# Designing a minibinder against YifE

The target is UPF0438 protein YifE from Gallaecimonas.

Target sequence: MQTSFVSSKRFFDQKHFPHGFARSGDFTRSEANLLEAHGQSLQALASGLLSPATAEEHQFLETCQGTRQPASALEKVWAKYQRILDNRKRVLTLCDDWASLRNAKARYDEPDDSSED

Starting binder: SNHHLKKKIAKILEIAIEILEIIIRKLIKEFKKVVHKSKKLANKIFSIIESLMSIYLSLQRMLKKVQQ

Co-folded model of the target and the binder:
Amino acid sequence: MQTSFVSSKRFFDQKHFPHGFARSGDFTRSEANLLEAHGQSLQALASGLLSPATAEEHQFLETCQGTRQPASALEKVWAKYQRILDNRKRVLTLCDDWASLRNAKARYDEPDDSSED
Amino acid sequence: SNHHLKKKIAKILEIAIEILEIIIRKLIKEFKKVVHKSKKLANKIFSIIESLMSIYLSLQRMLKKVQQ
């Protein structure tokens, strides 16, 4: 019998979760345990590095493609993880745009202390 | 229940955050259009963006806490 979502290493995301998933405030201990145990295989499947070998793995890929809603605990936690990363990317991009705007204004701002206009 | 209330609050926050992102991005584009044409208008737009960014980041913090 083939086992689904086999990972050879515990999964970590040092860039976005430097203190681990459980300590981040974004995941319950159960969710963090699932990500740590299976995240390597989930990431490999989602990226196309690994081809699905079981029905469960095929069903997981359907959730990644948007043709099926997450149903299993593993599918839900992976979808949650991706939503958090996507939201963080949107926040960072917006903050970078804002920072660039502040820098541009500071360089082009004339010394003008009056409140005329 | 508390769980049900938290889900409703999170949904409202998500909608508000999405709308704010659209508005702020639009205002950044408008600032870039007028910055070399009208210093007064550019400064007004900049001040609005600054205020909206503060609110946006506060809503993001609230959403994170509600979803814990």

Every structure and binding outcome here is computed, not measured.

## Step 1: R to F at position 25, N to Y at 43, M to W at 53

Binder R25 rests on target L94 and forms a salt bridge with D97. Binder N43 grazes target K105, and binder M53 covers target L94 and W98.

The edits are predicted to impair binding severely, so the starting design remains the parent, the best design so far. No reliable complex emerges; tryptophan may be too bulky for methionine's place.

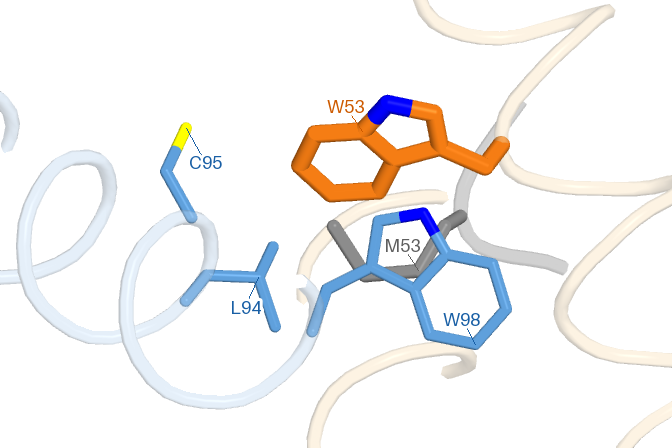
M to W at position 53, with the old side chain gray, the new orange, and target L94, C95 and W98 blue. Throughout, dashed lines are the polar contacts of just the one model drawn; the discussion ignores those that don't recur across predictions.

## Step 2: R to N at position 25, K to H at 40, M to A at 53

Binder R25 and M53 both touch target L94, while binder K40 has no stable partner.

A large drop in affinity is expected, and the parent stays. The binder cannot be placed reliably, perhaps because shorter side chains leave hydrophobic surface uncovered.

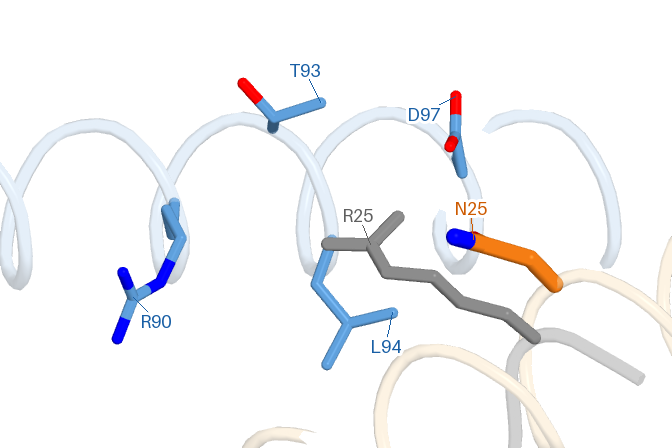
R to N at position 25, near target L94 and D97.

## Step 3: R to Y at position 25, K to S at 26, Q to R at 67

Of these binder residues, only R25 steadily engages the target, at L94 and D97.

This combination is predicted to improve binding and becomes the parent. Binder Y25 lies against both target residues, hydrogen bonding to D97 and the L94 backbone. Binder S26 makes no lasting contact, R67 approaches the like-charged target R83, and binder E21 gains packing with target R90. Tyrosine plausibly helps by offering a ring to leucine and a hydroxyl to aspartate, though its effect is not isolated.

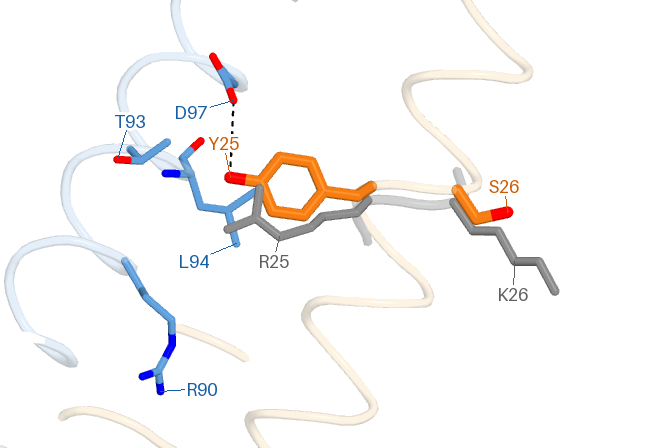
R to Y at position 25 and K to S at 26, with target L94 and D97.

## Step 4: E to S at position 21, F to M at 46, R to E at 67

Binder E21 pairs with target R90, and binder F46 nestles among target W98, L101, R102 and K105. Binder R67 sits near target R83.

The changes are expected to reduce affinity and are dropped. Binder E67 forms a salt bridge with target R83, but S21 loses target R90 and M46 loses target L101. Those losses may outweigh the new charge pair.

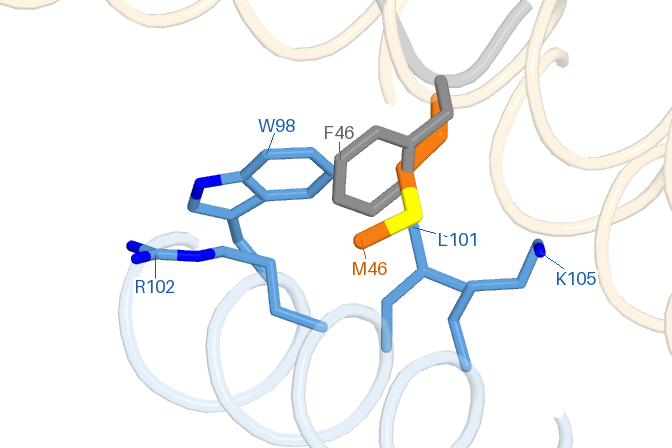
F to M at position 46, among target W98, L101, R102 and K105.

## Step 5: Y to F at position 25, L to V at 57, K to R at 64

Binder Y25 hydrogen bonds to target L94 and D97. Binder L57 brushes target C95, and binder K64 lies near target R88.

Predicted binding diminishes sharply, leaving the parent in place. Binder F25 touches target T93 and L94 without either hydrogen bond, while V57 and R64 lack steady partners. The missing hydroxyl may matter, as may the other edits.

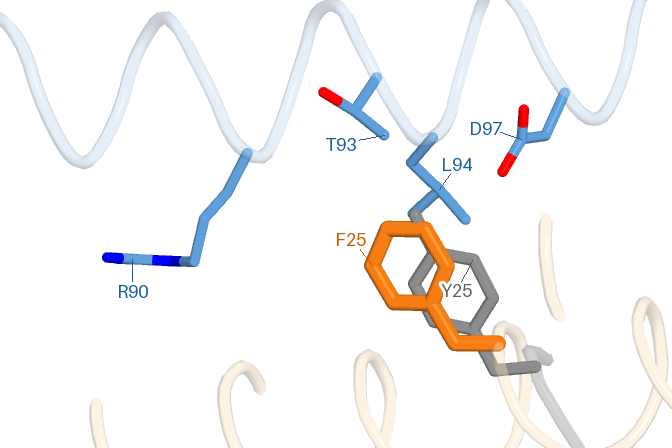
Y to F at position 25, beside target T93, L94 and D97.

## Step 6: E to Q at position 14, H to R at 36, I to K at 49

Binder E14 and H36 skim target R83 and Y108, respectively; binder I49 leans on target W98.

These edits are predicted to impair binding greatly and are discarded. Binder K49 reaches target W98 and L101, and binder E50 pairs with target R102, but several contacts at target R90 and L94 disappear. A charge probably fits poorly in this hydrophobic patch.

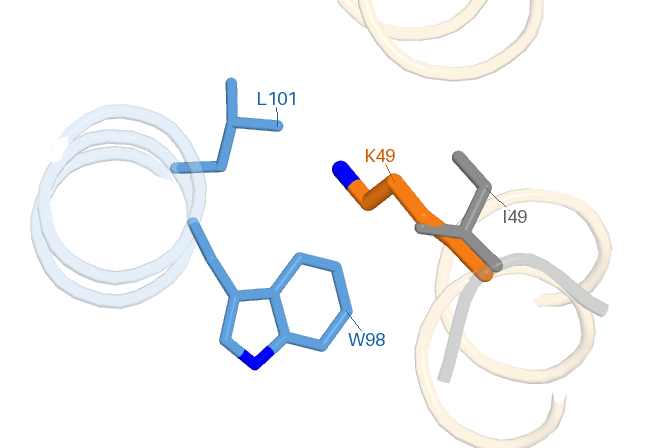
I to K at position 49, with target W98 and L101.

## Step 7: I to Q at position 24, F to W at 46, Q to M at 60

Binder I24 contacts target L94, and binder F46 fills the patch around target W98. Binder Q60 hydrogen bonds to target N87 and touches V91.

Expected affinity falls steeply, so the parent stands. Without a dependable structure, added polarity at 24, crowding at 46 and a lost hydrogen bond at 60 all remain possible causes.

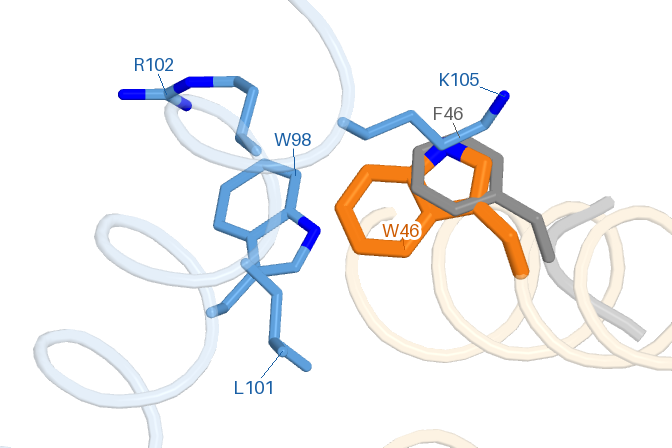
F to W at position 46, near target W98 and L101.

## Step 8: K to R at position 39, F to I at 46, E to I at 50

Binder K39 lies on target Y108 and pairs with D109. Binder F46 and E50 both contact target W98.

The set is predicted to diminish binding drastically and is not kept. Its placement is uncertain, but branched isoleucine may be unable to cover what phenylalanine's ring does.

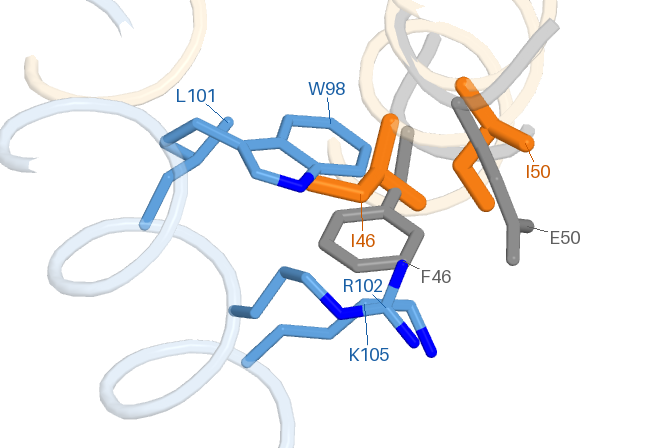
F to I at position 46 and E to I at 50, with target W98 and R102.

## Step 9: E to A at position 21, Y to G at 25, F to Y at 46

In the parent, E21 engages target R90, Y25 holds target L94 and D97, and F46 adjoins target W98.

Much weaker binding is predicted, and the parent is retained. Binder Y46 keeps phenylalanine's partners, whereas A21 and G25 merely graze target L94. This suggests that the two truncations are costly; glycine can also destabilize a helix.

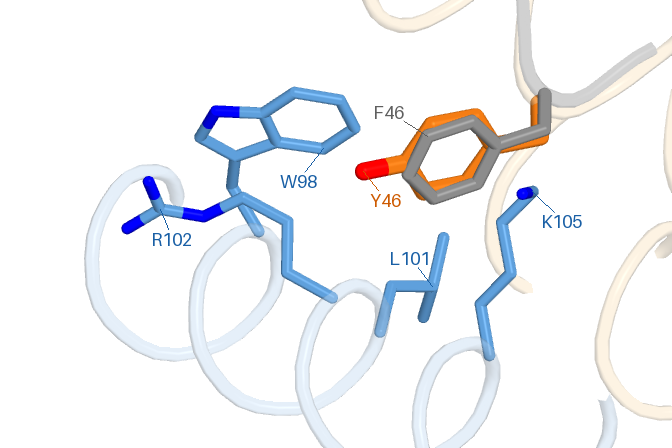
F to Y at position 46, among target W98, L101, R102 and K105.

## Step 10: Y to R at position 25, E to K at 50, M to I at 53

Binder Y25 spans target L94 and D97. Binder E50 and M53 touch target W98, with M53 also reaching target L94.

The edits are expected to reduce affinity and are set aside. Binder K50 and I53 preserve those contacts, while R25 trades tyrosine's hydrogen bonds and packing on target D97 for a salt bridge. Tyrosine seems the better fit, consistent with step 3.

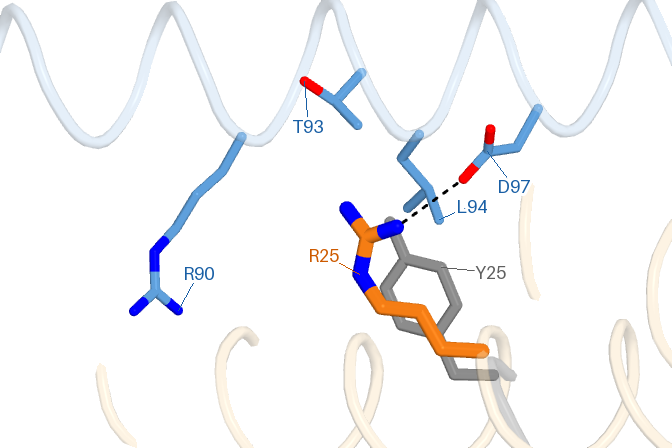
Y to R at position 25, facing target L94 and D97.

## Step 11: F to L at position 31, L to V at 57, K to R at 64

Binder F31 covers target L101 and K105. Binder L57 skims target C95, and binder K64 neighbors target R88.

Modelled binding is badly impaired, so the parent continues. Binder L31 scarcely reaches target L101, V57 has no steady partner, and R64 still faces a positive charge. Losing the ring may hurt, but the edits at 57 and 64 also accompany the large decline in step 5.

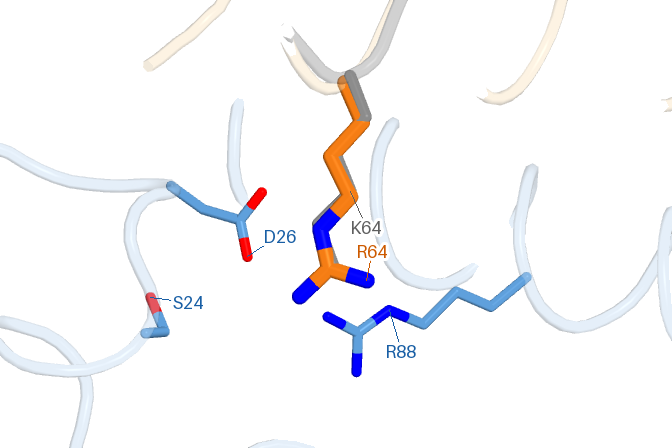
K to R at position 64, with target S24, D26 and R88.

## Step 12: V to H at position 35, K to I at 39, Y to H at 56

Binder V35 and K39 contact target Y108, with K39 also bridging to target D109. Binder Y56 covers target V91 and L94.

The changes are predicted to diminish binding and are left behind. Binder H35 still holds target Y108, and binder E18 picks up target R90. However, binder I39 disengages and H56 loses target V91, which probably costs more.

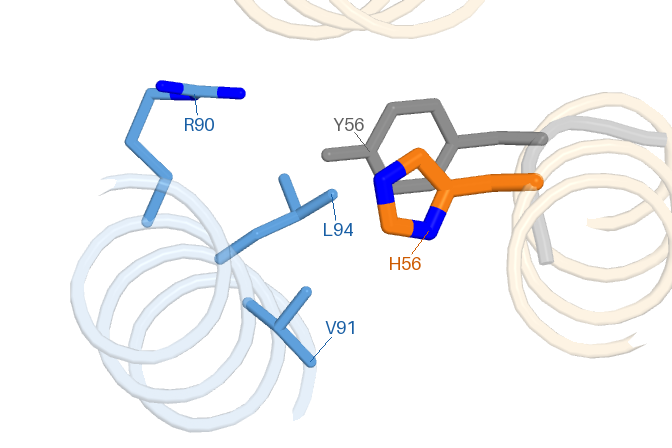
Y to H at position 56, near target V91 and L94.

## Step 13: E to D at position 21, Y to L at 25, F to L at 46

Binder E21, Y25 and F46 grip the target helix around R90, D97 and L101, respectively.

Affinity is expected to be far lower, and the parent holds. No trustworthy arrangement is found; the smaller replacements may fall short of their partners.

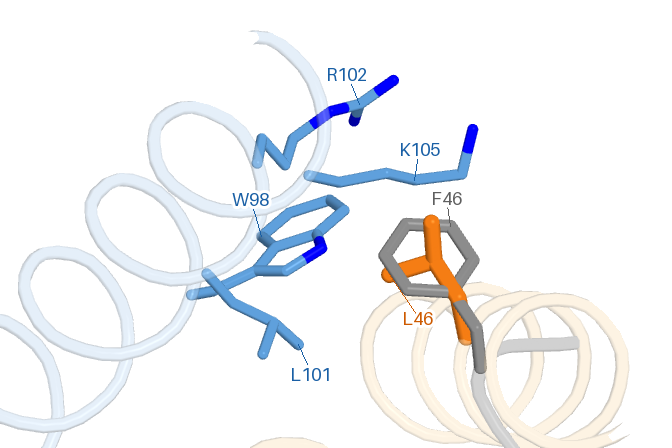
F to L at position 46, beside target W98 and L101.

## Step 14: E to D at position 14, I to E at 17, Y to R at 56

Binder E14 brushes target R83, and binder I17 has no regular partner. Binder Y56 rests on target V91 and L94.

This trio is predicted to impair binding heavily and is rejected. The binding geometry is unresolved, though arginine plausibly suits that nonpolar surface poorly.

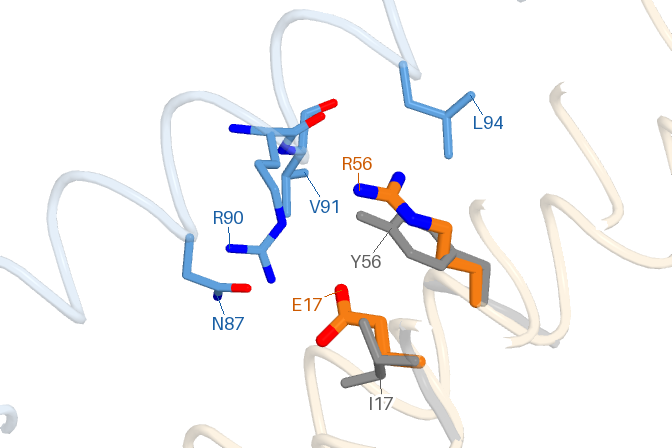
Y to R at position 56 and I to E at 17, overlaid on the parent's pose with target N87, R90, V91 and L94.

## Step 15: E to S at position 18, I to M at 28, V to A at 66

Binder I28 touches target L101, while binder E18 and V66 make no sustained contact.

The edits are expected to enhance affinity, giving a new parent. Binder M28 extends across target L94, D97, W98 and L101; binder S18 and A66 remain unengaged. Binder K64 gains a hydrogen bond to the target S24 backbone, although E21 loses its packing on target R90 and Y25 its hydrogen bond to target L94. Methionine's flexible reach is the likeliest explanation, but it is not tested alone.

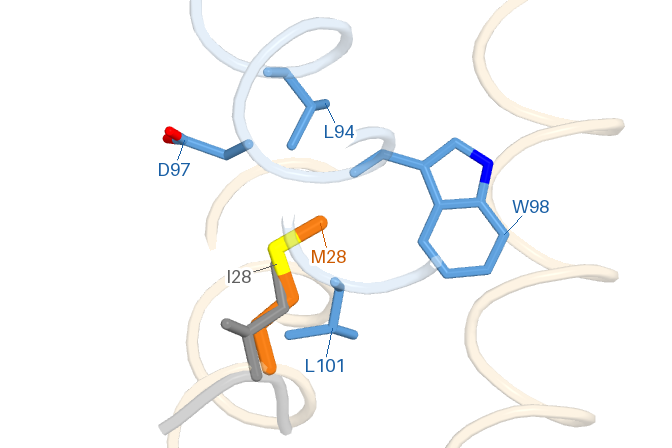
I to M at position 28, among target L94, D97, W98 and L101.

## Step 16: E to Q at position 21, F to L at 46, E to V at 50

Binder E21 pairs with target R90, while binder F46 and E50 share target W98.

Predicted binding diminishes, so the parent is unchanged. Binder V50 keeps its contact, but Q21 loses the salt bridge and L46 loses target L101 and R102. Both the missing charge and the reduced coverage may contribute.

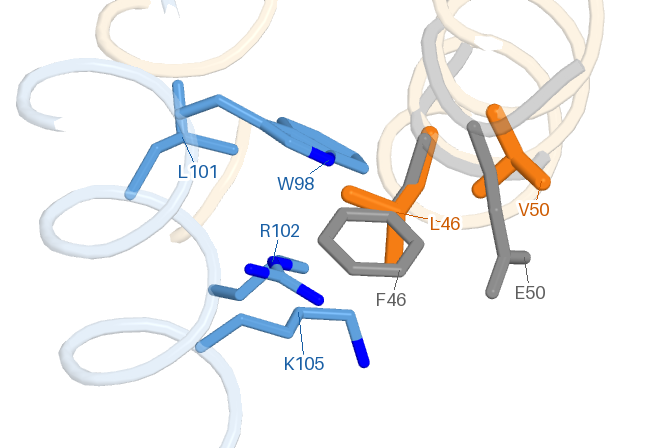
F to L at position 46 and E to V at 50, with target W98, L101, R102 and K105.

## What this target wants from a binder

The best design comes from step 15, also carries the edits of step 3, and is predicted to bind far better than the start.

Final binder: SNHHLKKKIAKILEIAISILEIIIYSLMKEFKKVVHKSKKLANKIFSIIESLMSIYLSLQRMLKKARQ

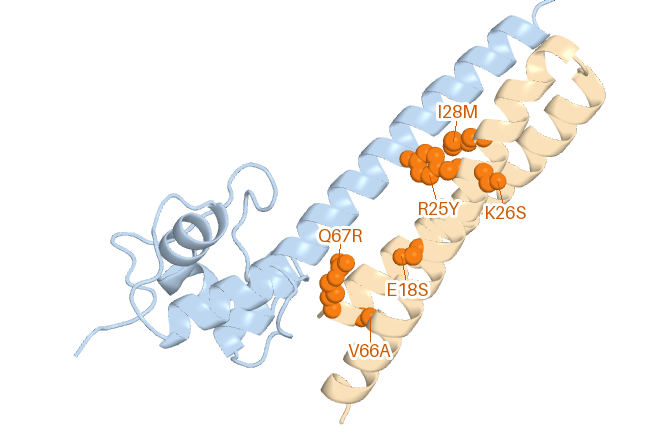
The final complex, with the target pale blue, the binder pale orange and side chains changed from the start as orange spheres.

The predictions favor broad hydrophobic coverage of target V91, L94, W98 and L101. The binder supplies aromatic F31, F46 and Y56, nonpolar I24 and I49, and flexible M28 and M53. At binder position 25, tyrosine combines packing with a hydrogen bond to target D97.

Polar contacts border this core in the confidently modelled final complex. Acidic binder E14 and E21 pair with target R83 and R90, basic binder K64 and R67 pair with target D26, and binder Q60 hydrogen bonds to target N87. At the far end, binder V35 and K39 lie against target Y108.

Because edits come in groups, lessons about single positions remain inferences. Still, the predictions disfavor introducing charge at binder positions 49 or 56, replacing the aromatic residues, greatly resizing M53, or giving up glutamate at 21.